Scientist: A lone histidine sits among the loops of this site on the GDSL-like lipase/acylhydrolase from Anaerococcus, and a leucine of my 69-residue minibinder rests against it.

Target: MRILALGDSFTQGYLVECNNYTRFLTKAGFEIINFGINGSTSSDMVKRYEKIKNKYKNVDYLIIFGGSNDFLNGQSVNLAYSNVKSILNLSTARKNIIIIPPLIEEEDSYPIYGYVNEKINEFAKKLLDFDCLKVDSRKIKPYYLDGLHMGKIFHEKLACEILKIIEDDINE

Starting binder: GSPQQTQRNYDFLRHLYRGNIEGMDDATLERHAAEVEALLATRPAPQIRFLAQRYLNRVRAELERRRAR

Co-folded model of the target and the binder:
């Protein structure tokens, strides 16, 4: 079964190399087509998917994992929601999986980080509107490496949650 | 910044973050702080500024901790 992973640094595997969540999915027997790029916004992801979707038609799952960079860049929740909707409308995957991005590490000296997390939480609520598979990465204990990116344990647990929803989907 | 410059900045910060700040000598910590300050002065992409500022804060906190001993 083939999975196309569309995302940013979490999907590319920044700081975790061969320990990102897509690598654990490969070990579980899936063919992973990884289109994660560090720093990508949801707008970047729309443009990237438009370019590649015809080359990778009819994958079993499309993972859509973005939004953190949108809010770090001061972009609106409505724009991020609209971009995810665009990707879903373009998708030829049998099933789509939205991964809700994790929160960033807050610091009292930098209230702007709290505003980013408010936007992530608002985005999560809006993503519930979509009739697709969802994984809420905010429920996974963070192991921050740099206040944004997570370590191996987070990625392993994220992969386990993705596998669980795929197994449930296959057995329906 | 260009997309290429943003990716070079990610690579630079990856190199710093893979190091152990507590295991570095003071001269190395001060050199890294100066390099990150120089990066911040170029007004890089917001994601780069977030990561760079956090690294700088950690280095400064460690140097302060050592001075208080």
């Amino acid at each position: 079964m083939r999975i196309l992973a569309l995302g940013d640094s979490f999907t590319q595997g920044y700081l975790v190399e061969c320990n990102n969540y897509t690598r654990f999915l490969t070990k579980a027997g899936f063919e992973i087509i990884n289109f994660g790029i560090n720093g990508s916004t949801s707008s970047d992801m729309v443009k990237r998917y438009e370019k590649i979707k015809n080359k990778y038609k009819n994958v079993d799952y499309l993972i859509i994992f973005g939004g953190s960079n949108d809010f770090l860049n001061g972009q609106s929740v409505n724009l991020a929601y609209s971009n995810v909707k665009s990707i879903l409308n373009l998708s030829t995957a049998r099933k789509n999986i939205i991964i809700i991005p994790p929160l960033i590490e807050e610091e009292d000296s930098y209230p702007i980080y709290g505003y980013v997390n408010e936007k992530i939480n608002e985005f999560a609520k809006k993503l519930l509107d979509f009739d697709c598979l969802k994984v809420d990465s905010r429920k996974i204990k963070p192991y921050y490496l740099d206040g944004l990116h997570m370590g191996k344990i987070f990625h392993e647990k994220l992969a386990c949650e993705i596998l669980k929803i795929i197994e449930d989907d296959i057995n329906e | 910044g260009s997309p290429q410059q943003t990716q070079r900045n990610y690579d630079f910060l990856r190199h710093l973050y893979r190091g152990n700040i507590e295991g570095m000598d003071d001269a190395t910590l001060e050199r890294h702080a100066a390099e990150v300050e120089a990066l911040l002065a170029t007004r890089p992409a917001p994601q780069i500024r977030f990561l760079a500022q956090r690294y700088l804060n950690r280095v400064r906190a460690e140097l302060e901790r050592r001075r208080a001993r």

Colleague: The binder meets that site with helices 1 and 3. All structures and binding changes here are computed, not measured. Each variant is compared with the parent, the best design so far.

Scientist: I'm deciding whether to order Q47->K. Does it bind better or worse than the parent?

Colleague: Worse; predicted binding drops. Q47, on binder helix 3, hydrogen-bonds to the backbone of target G39 and lies against N69. Lysine can't be placed reliably, but a positive charge may be a poor replacement for an amide among these neutral groups.

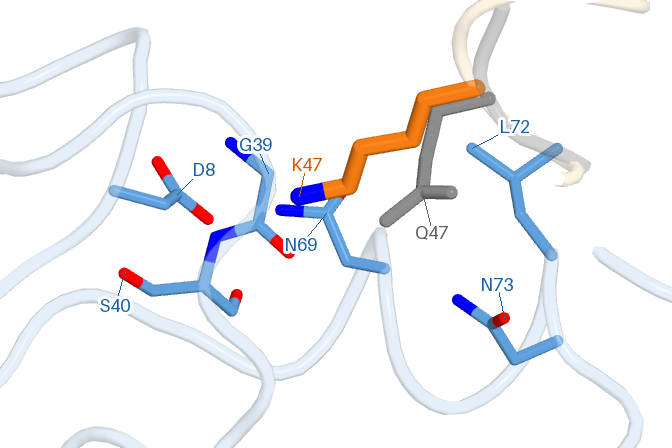
Q47->K overlaid on the parent's pose, with the old side chain gray, the new one orange and target residues, including G39, N69 and N73, blue. Only one of the repeated predictions is pictured each time, with dashes for its possible hydrogen bonds; the text follows the consensus of the predictions, so the two can differ.

Scientist: What's the effect of R54->Y on binding?

Colleague: Strongly negative, in the prediction. R54, also on helix 3, forms salt bridges with target E105 and E107 and hydrogen-bonds to the backbones of E105 and D146. Tyrosine's placement is uncertain, and a neutral ring cannot replace that charge pairing.

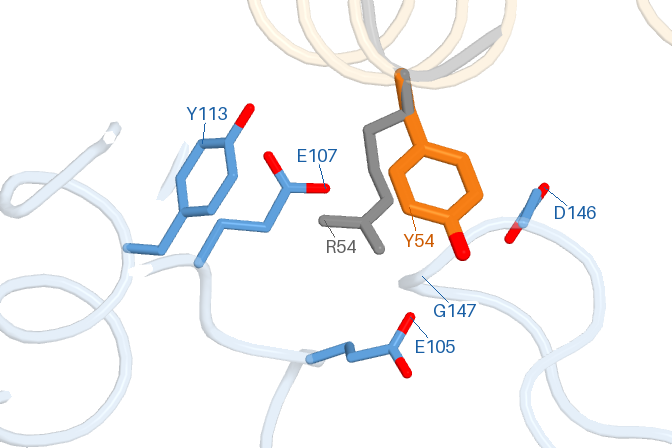
R54->Y overlaid on the parent's pose, with target E105, E107 and D146.

Scientist: True or false: R18->A would outperform the parent.

Colleague: False, it is predicted to underperform. R18 on helix 1 makes a salt bridge with target E17, whereas alanine holds no lasting contact. Binder Y10 and R58 also lose hydrogen bonds to the target backbone, which new packing by R54 and N57 apparently doesn't offset.

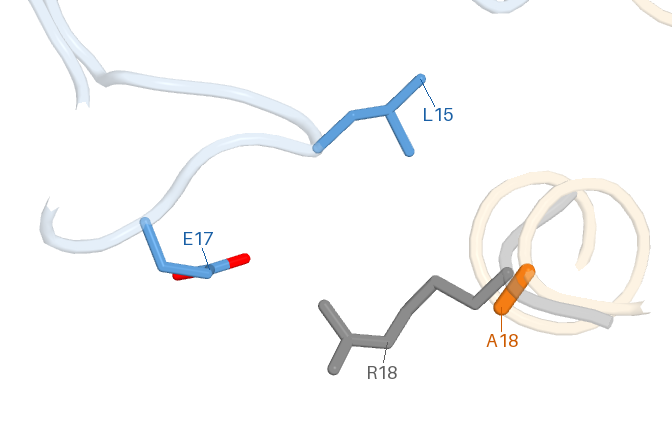
R18->A with target L15 and E17.

Scientist: Does Q7->H bind better or worse than the parent?

Colleague: Neither, it's predicted to be about the same, so Q7 stays. This helix 1 glutamine hydrogen-bonds to the backbone of target N38, while histidine finds no consistent partner. That suggests the bond contributes little.

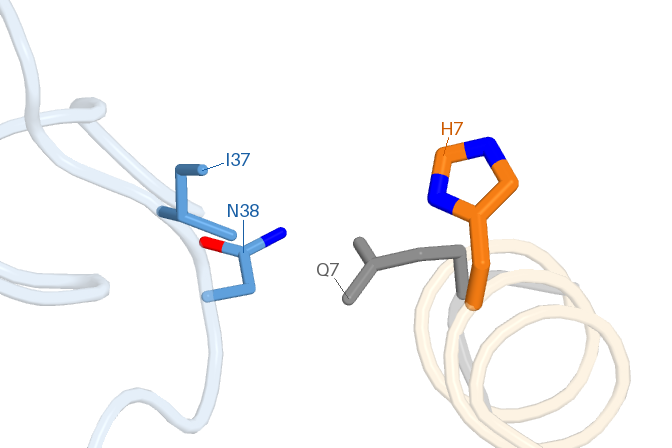
Q7->H with target I37 and N38.

Scientist: What does R54->Q do to binding?

Colleague: The computed effect is strongly negative. There is no dependable pose for the glutamine. It can donate hydrogen bonds but cannot form salt bridges with target E105 and E107, so polarity alone seems insufficient here.

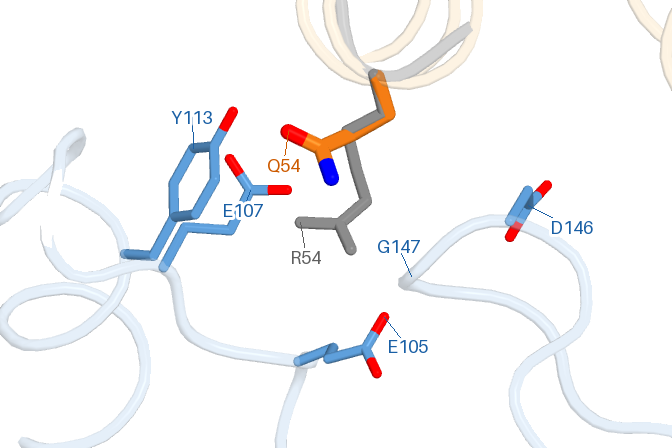
R54->Q overlaid on the parent's pose, with target E105, E107 and D146.

Scientist: True or false: Q47->R would beat the parent.

Colleague: False, it is expected to fall far short. I can't say with confidence what replaces glutamine's contacts with target G39 and N69. Together with the lysine result, though, this suggests that long, positive side chains suit the spot poorly.

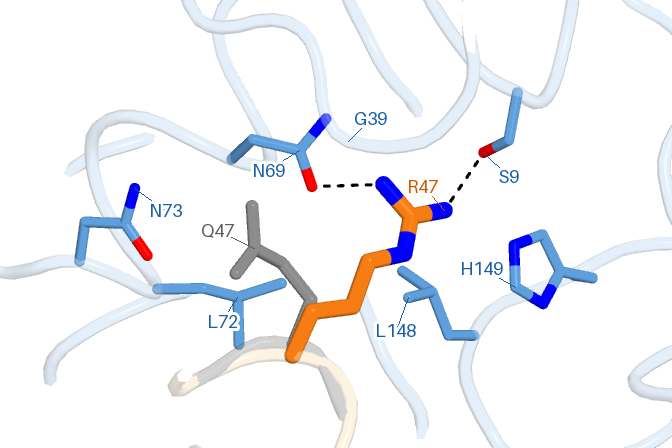
Q47->R with target G39, N69, L72 and N73.

Scientist: Would R54->K bind better or worse?

Colleague: Better; predicted binding improves, and this becomes the parent. Lysine keeps the salt bridges to target E105 and E107 and the hydrogen bond to the E105 backbone. It gives up the bond to D146 but packs against that residue and Y113. Elsewhere, binder Y17 gains contact with target L145, while binder Q47 loses its packing on N69. Perhaps lysine's smaller tip fits the same charge into this space more comfortably.

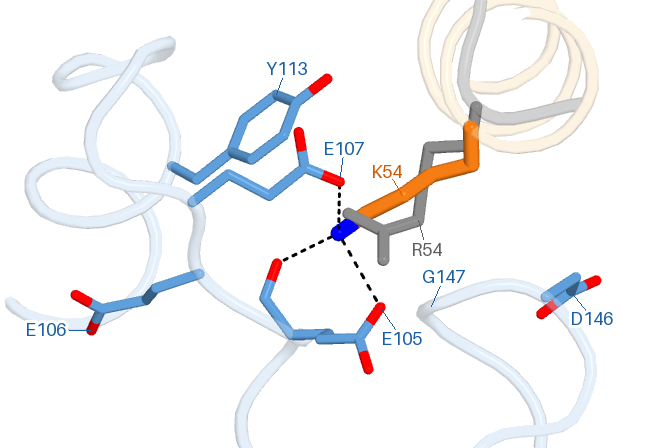
R54->K with target E105, E107, Y113 and D146.

Scientist: What's the effect of Y10->H + R18->N?

Colleague: Strongly negative, as modelled. On helix 1, Y10 lies against target Y14, N38 and G39, and histidine retains only the Y14 contacts. R18 just grazes target E17 in this parent, and asparagine just grazes L15. Binder Q47 also loses its hydrogen bonds to G39 and N73. Reduced packing by the smaller ring is a plausible cause, but the two substitutions can't be separated.

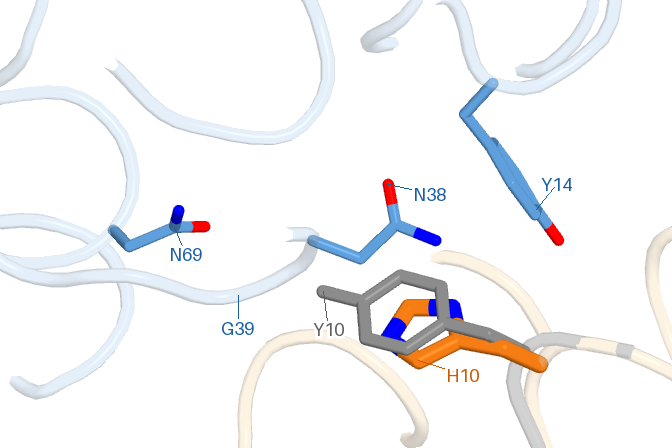
Y10->H with target Y14, N38 and G39.

Scientist: True or false: R58->F would outperform the parent.

Colleague: False, its predicted binding is far weaker. R58 on helix 3 donates a hydrogen bond to the backbone of target L145. Phenylalanine's position is unresolved, but its side chain has neither a donor nor a charge to complement the nearby acidic loop, which may explain the drop.

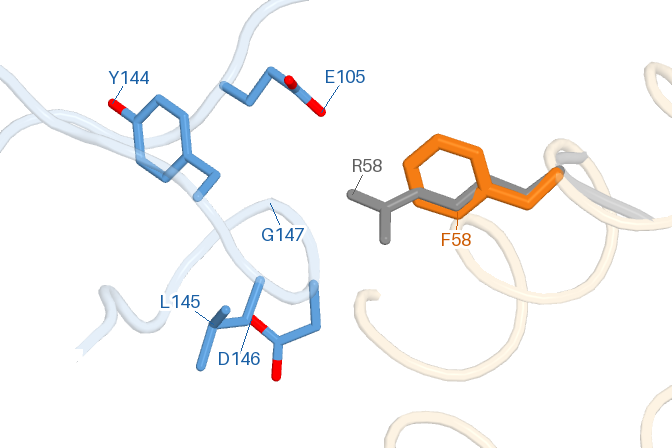
R58->F overlaid on the parent's pose, with target E105, L145 and D146.

Scientist: If I order Q47->N, should I expect better or worse binding?

Colleague: Better; computed binding improves, so N47 joins K54 in the parent. Glutamine hydrogen-bonds to target G39 and N73. Asparagine, one methylene shorter, bonds to N69, packs against L72 and N73, and makes a backbone hydrogen bond with N73. The shorter amide appears to sit more snugly against this target helix.

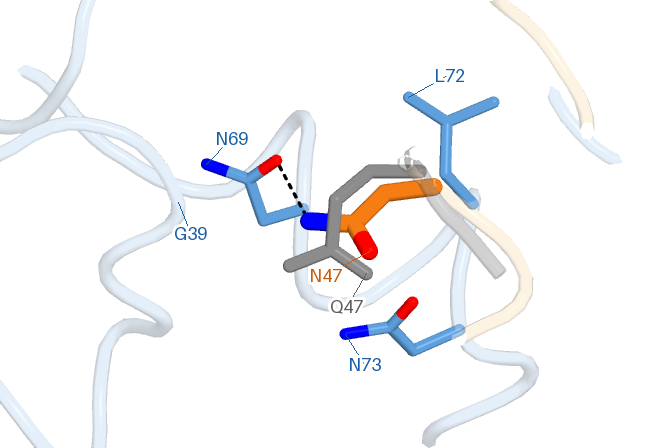
Q47->N with target G39, N69, L72 and N73.

Scientist: And the effect of K54->A?

Colleague: Negative by a wide margin, the prediction says. No trustworthy pose emerges, but a methyl group can't reproduce lysine's salt bridges to target E105 and E107 or its reach toward Y113. Every neutral replacement tried here fares badly, which points to charge.

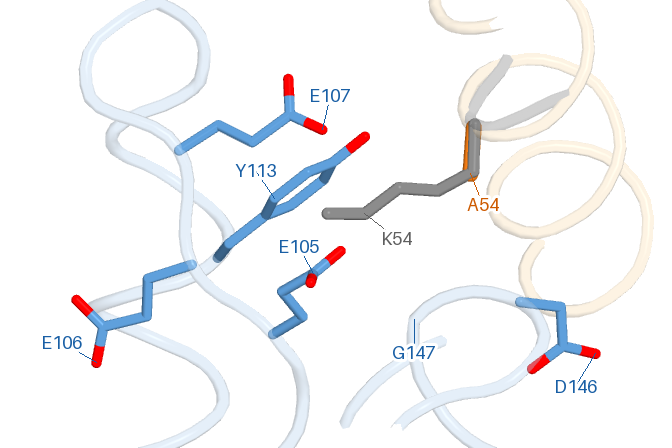
K54->A overlaid on the parent's pose, with target E105, E107 and Y113.

Scientist: True or false: N47->R would bind better than the parent.

Colleague: False, it is predicted to underperform badly. Arginine packs only against target G39, giving up asparagine's hydrogen bonds and packing along N69, L72 and N73. Binder K54 gains packing on target E105, seemingly little compensation. Again, a long cation looks mismatched at 47.

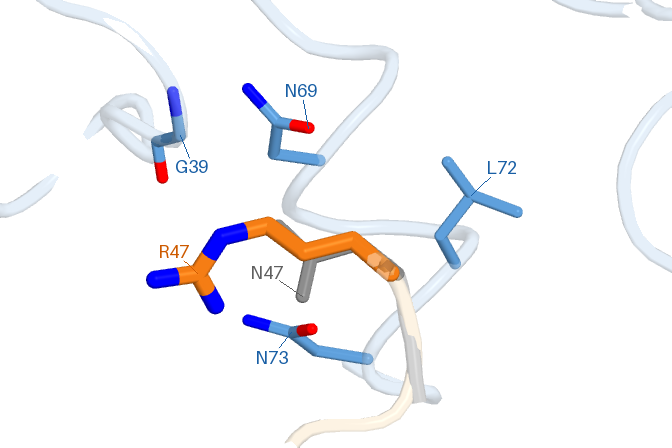
N47->R with target G39, N69, L72 and N73.

Scientist: Is H15->R + A45->L better or worse than the parent?

Colleague: Better; modelled binding improves, and both substitutions carry forward. Position 15 on helix 1 has no persistent target contact either way, and loop position 45 only brushes target N73 as either alanine or leucine. Binder N57 gains packing against target Y110, but the contacts don't really explain the improvement, and neither substitution can be credited alone.

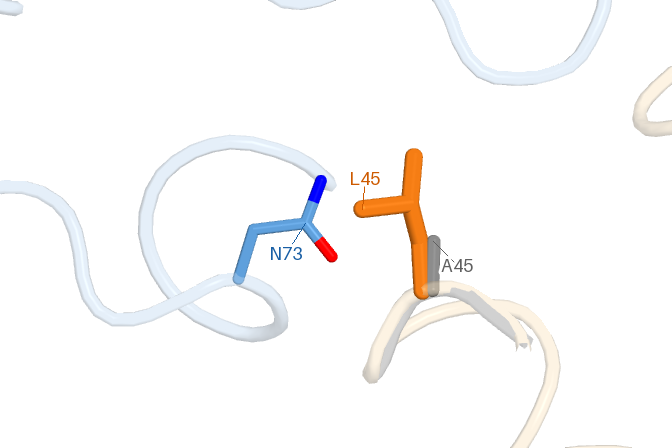
A45->L with target N73.

Scientist: What effect does Q53->E + R58->Q have?

Colleague: A negative one on predicted binding. On helix 3, position 53 trades packing against target Y110 for a hydrogen bond to Y113. R58 in this parent pairs with target E105 and bonds to the L145 backbone, whereas glutamine hardly reaches L145. Binder L51 gains contact with L148, and binder K54 loses contact with Y113. Both substitutions make the binder more negative beside an acidic loop, so either could be responsible.

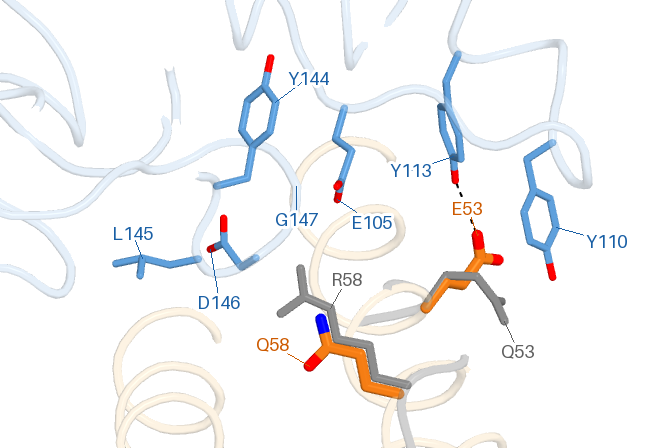
Q53->E + R58->Q with target E105, Y110, Y113 and L145.

Scientist: True or false: Y10->L + P46->E would outperform the parent.

Colleague: False, it is expected to underperform. Leucine keeps the backbone hydrogen bond to target Y14 and the packing on Y14 and N38, but loses G39. P46 on helix 3 rests against target N73, while glutamate only skims L72 and N73. Binder L51 picks up target L148. Either loss of packing might account for the drop.

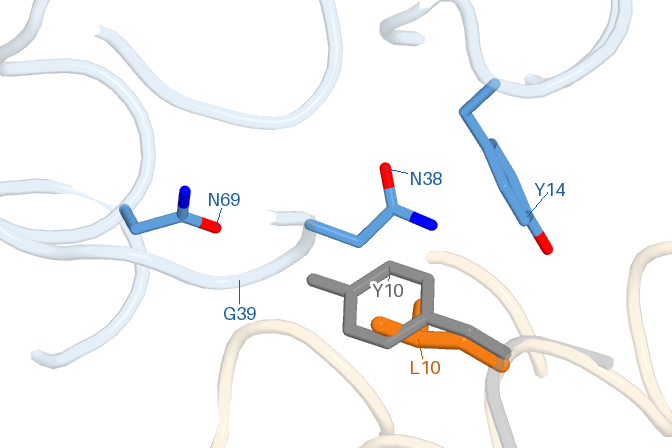
Y10->L with target Y14, N38 and G39.

Scientist: Would Y10->V bind better or worse?

Colleague: Much worse; predicted binding drops sharply. Valine's contacts can't be assigned reliably. It is probably too short to cover target Y14, N38 and G39 as tyrosine does, and its beta branching is generally less favorable in a helix.

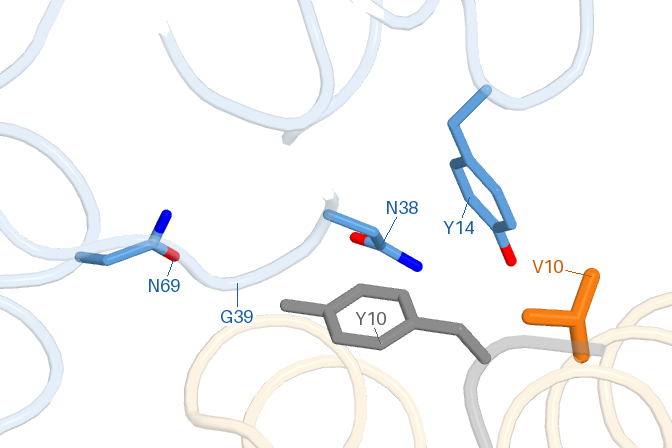
Y10->V with target Y14, N38 and G39.

Scientist: Which design comes out best overall?

Colleague: The one carrying H15->R + A45->L + Q47->N + R54->K. It is predicted to bind far better than the starting design, and its interface is modelled with confidence.

Final binder: GSPQQTQRNYDFLRRLYRGNIEGMDDATLERHAAEVEALLATRPLPNIRFLAQKYLNRVRAELERRRAR

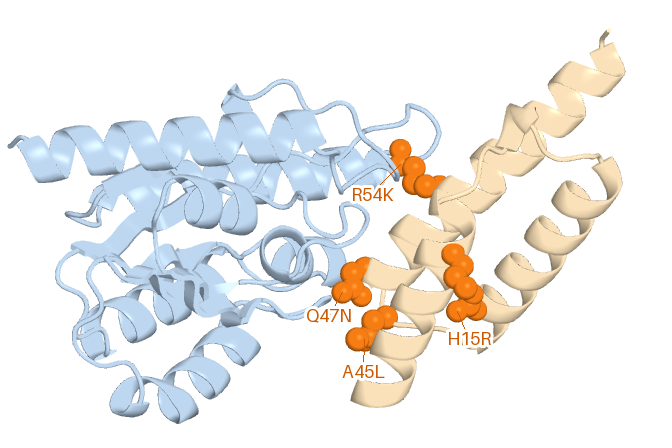
The whole final complex, with the target pale blue, the binder pale orange and the side chains that differ from the start as orange spheres.

Scientist: So what does this target want from a binder?

Colleague: The predictions favor positive charge facing target E105 and E107. At binder position 54, lysine does best of the residues tried, followed by arginine. At 58 they favor arginine, which reaches both E105 and the L145 backbone. The neutral patch around target N69, L72 and N73 prefers different chemistry, a short amide such as asparagine at binder position 47.

On helix 1, they favor tyrosine at 10, spanning target Y14, N38 and G39, and arginine at 18, near target E17. Position 7 tolerates histidine. Binder R15 and L45 are favored as a pair, for unclear reasons.

Binder F50 packs among target L72, I104, Y113 and L148, and binder L51 against D146 and H149. Binder R14, Y17 and N57 add further contacts. None of these five is varied, so their importance is inferred from the structure alone.

The changes to avoid, by these predictions, are neutral residues at 54 or 58, long positive side chains at 47, alanine at 18 and smaller side chains at 10. Glutamate at 46 or 53 is also suspect, though each appears only alongside another substitution.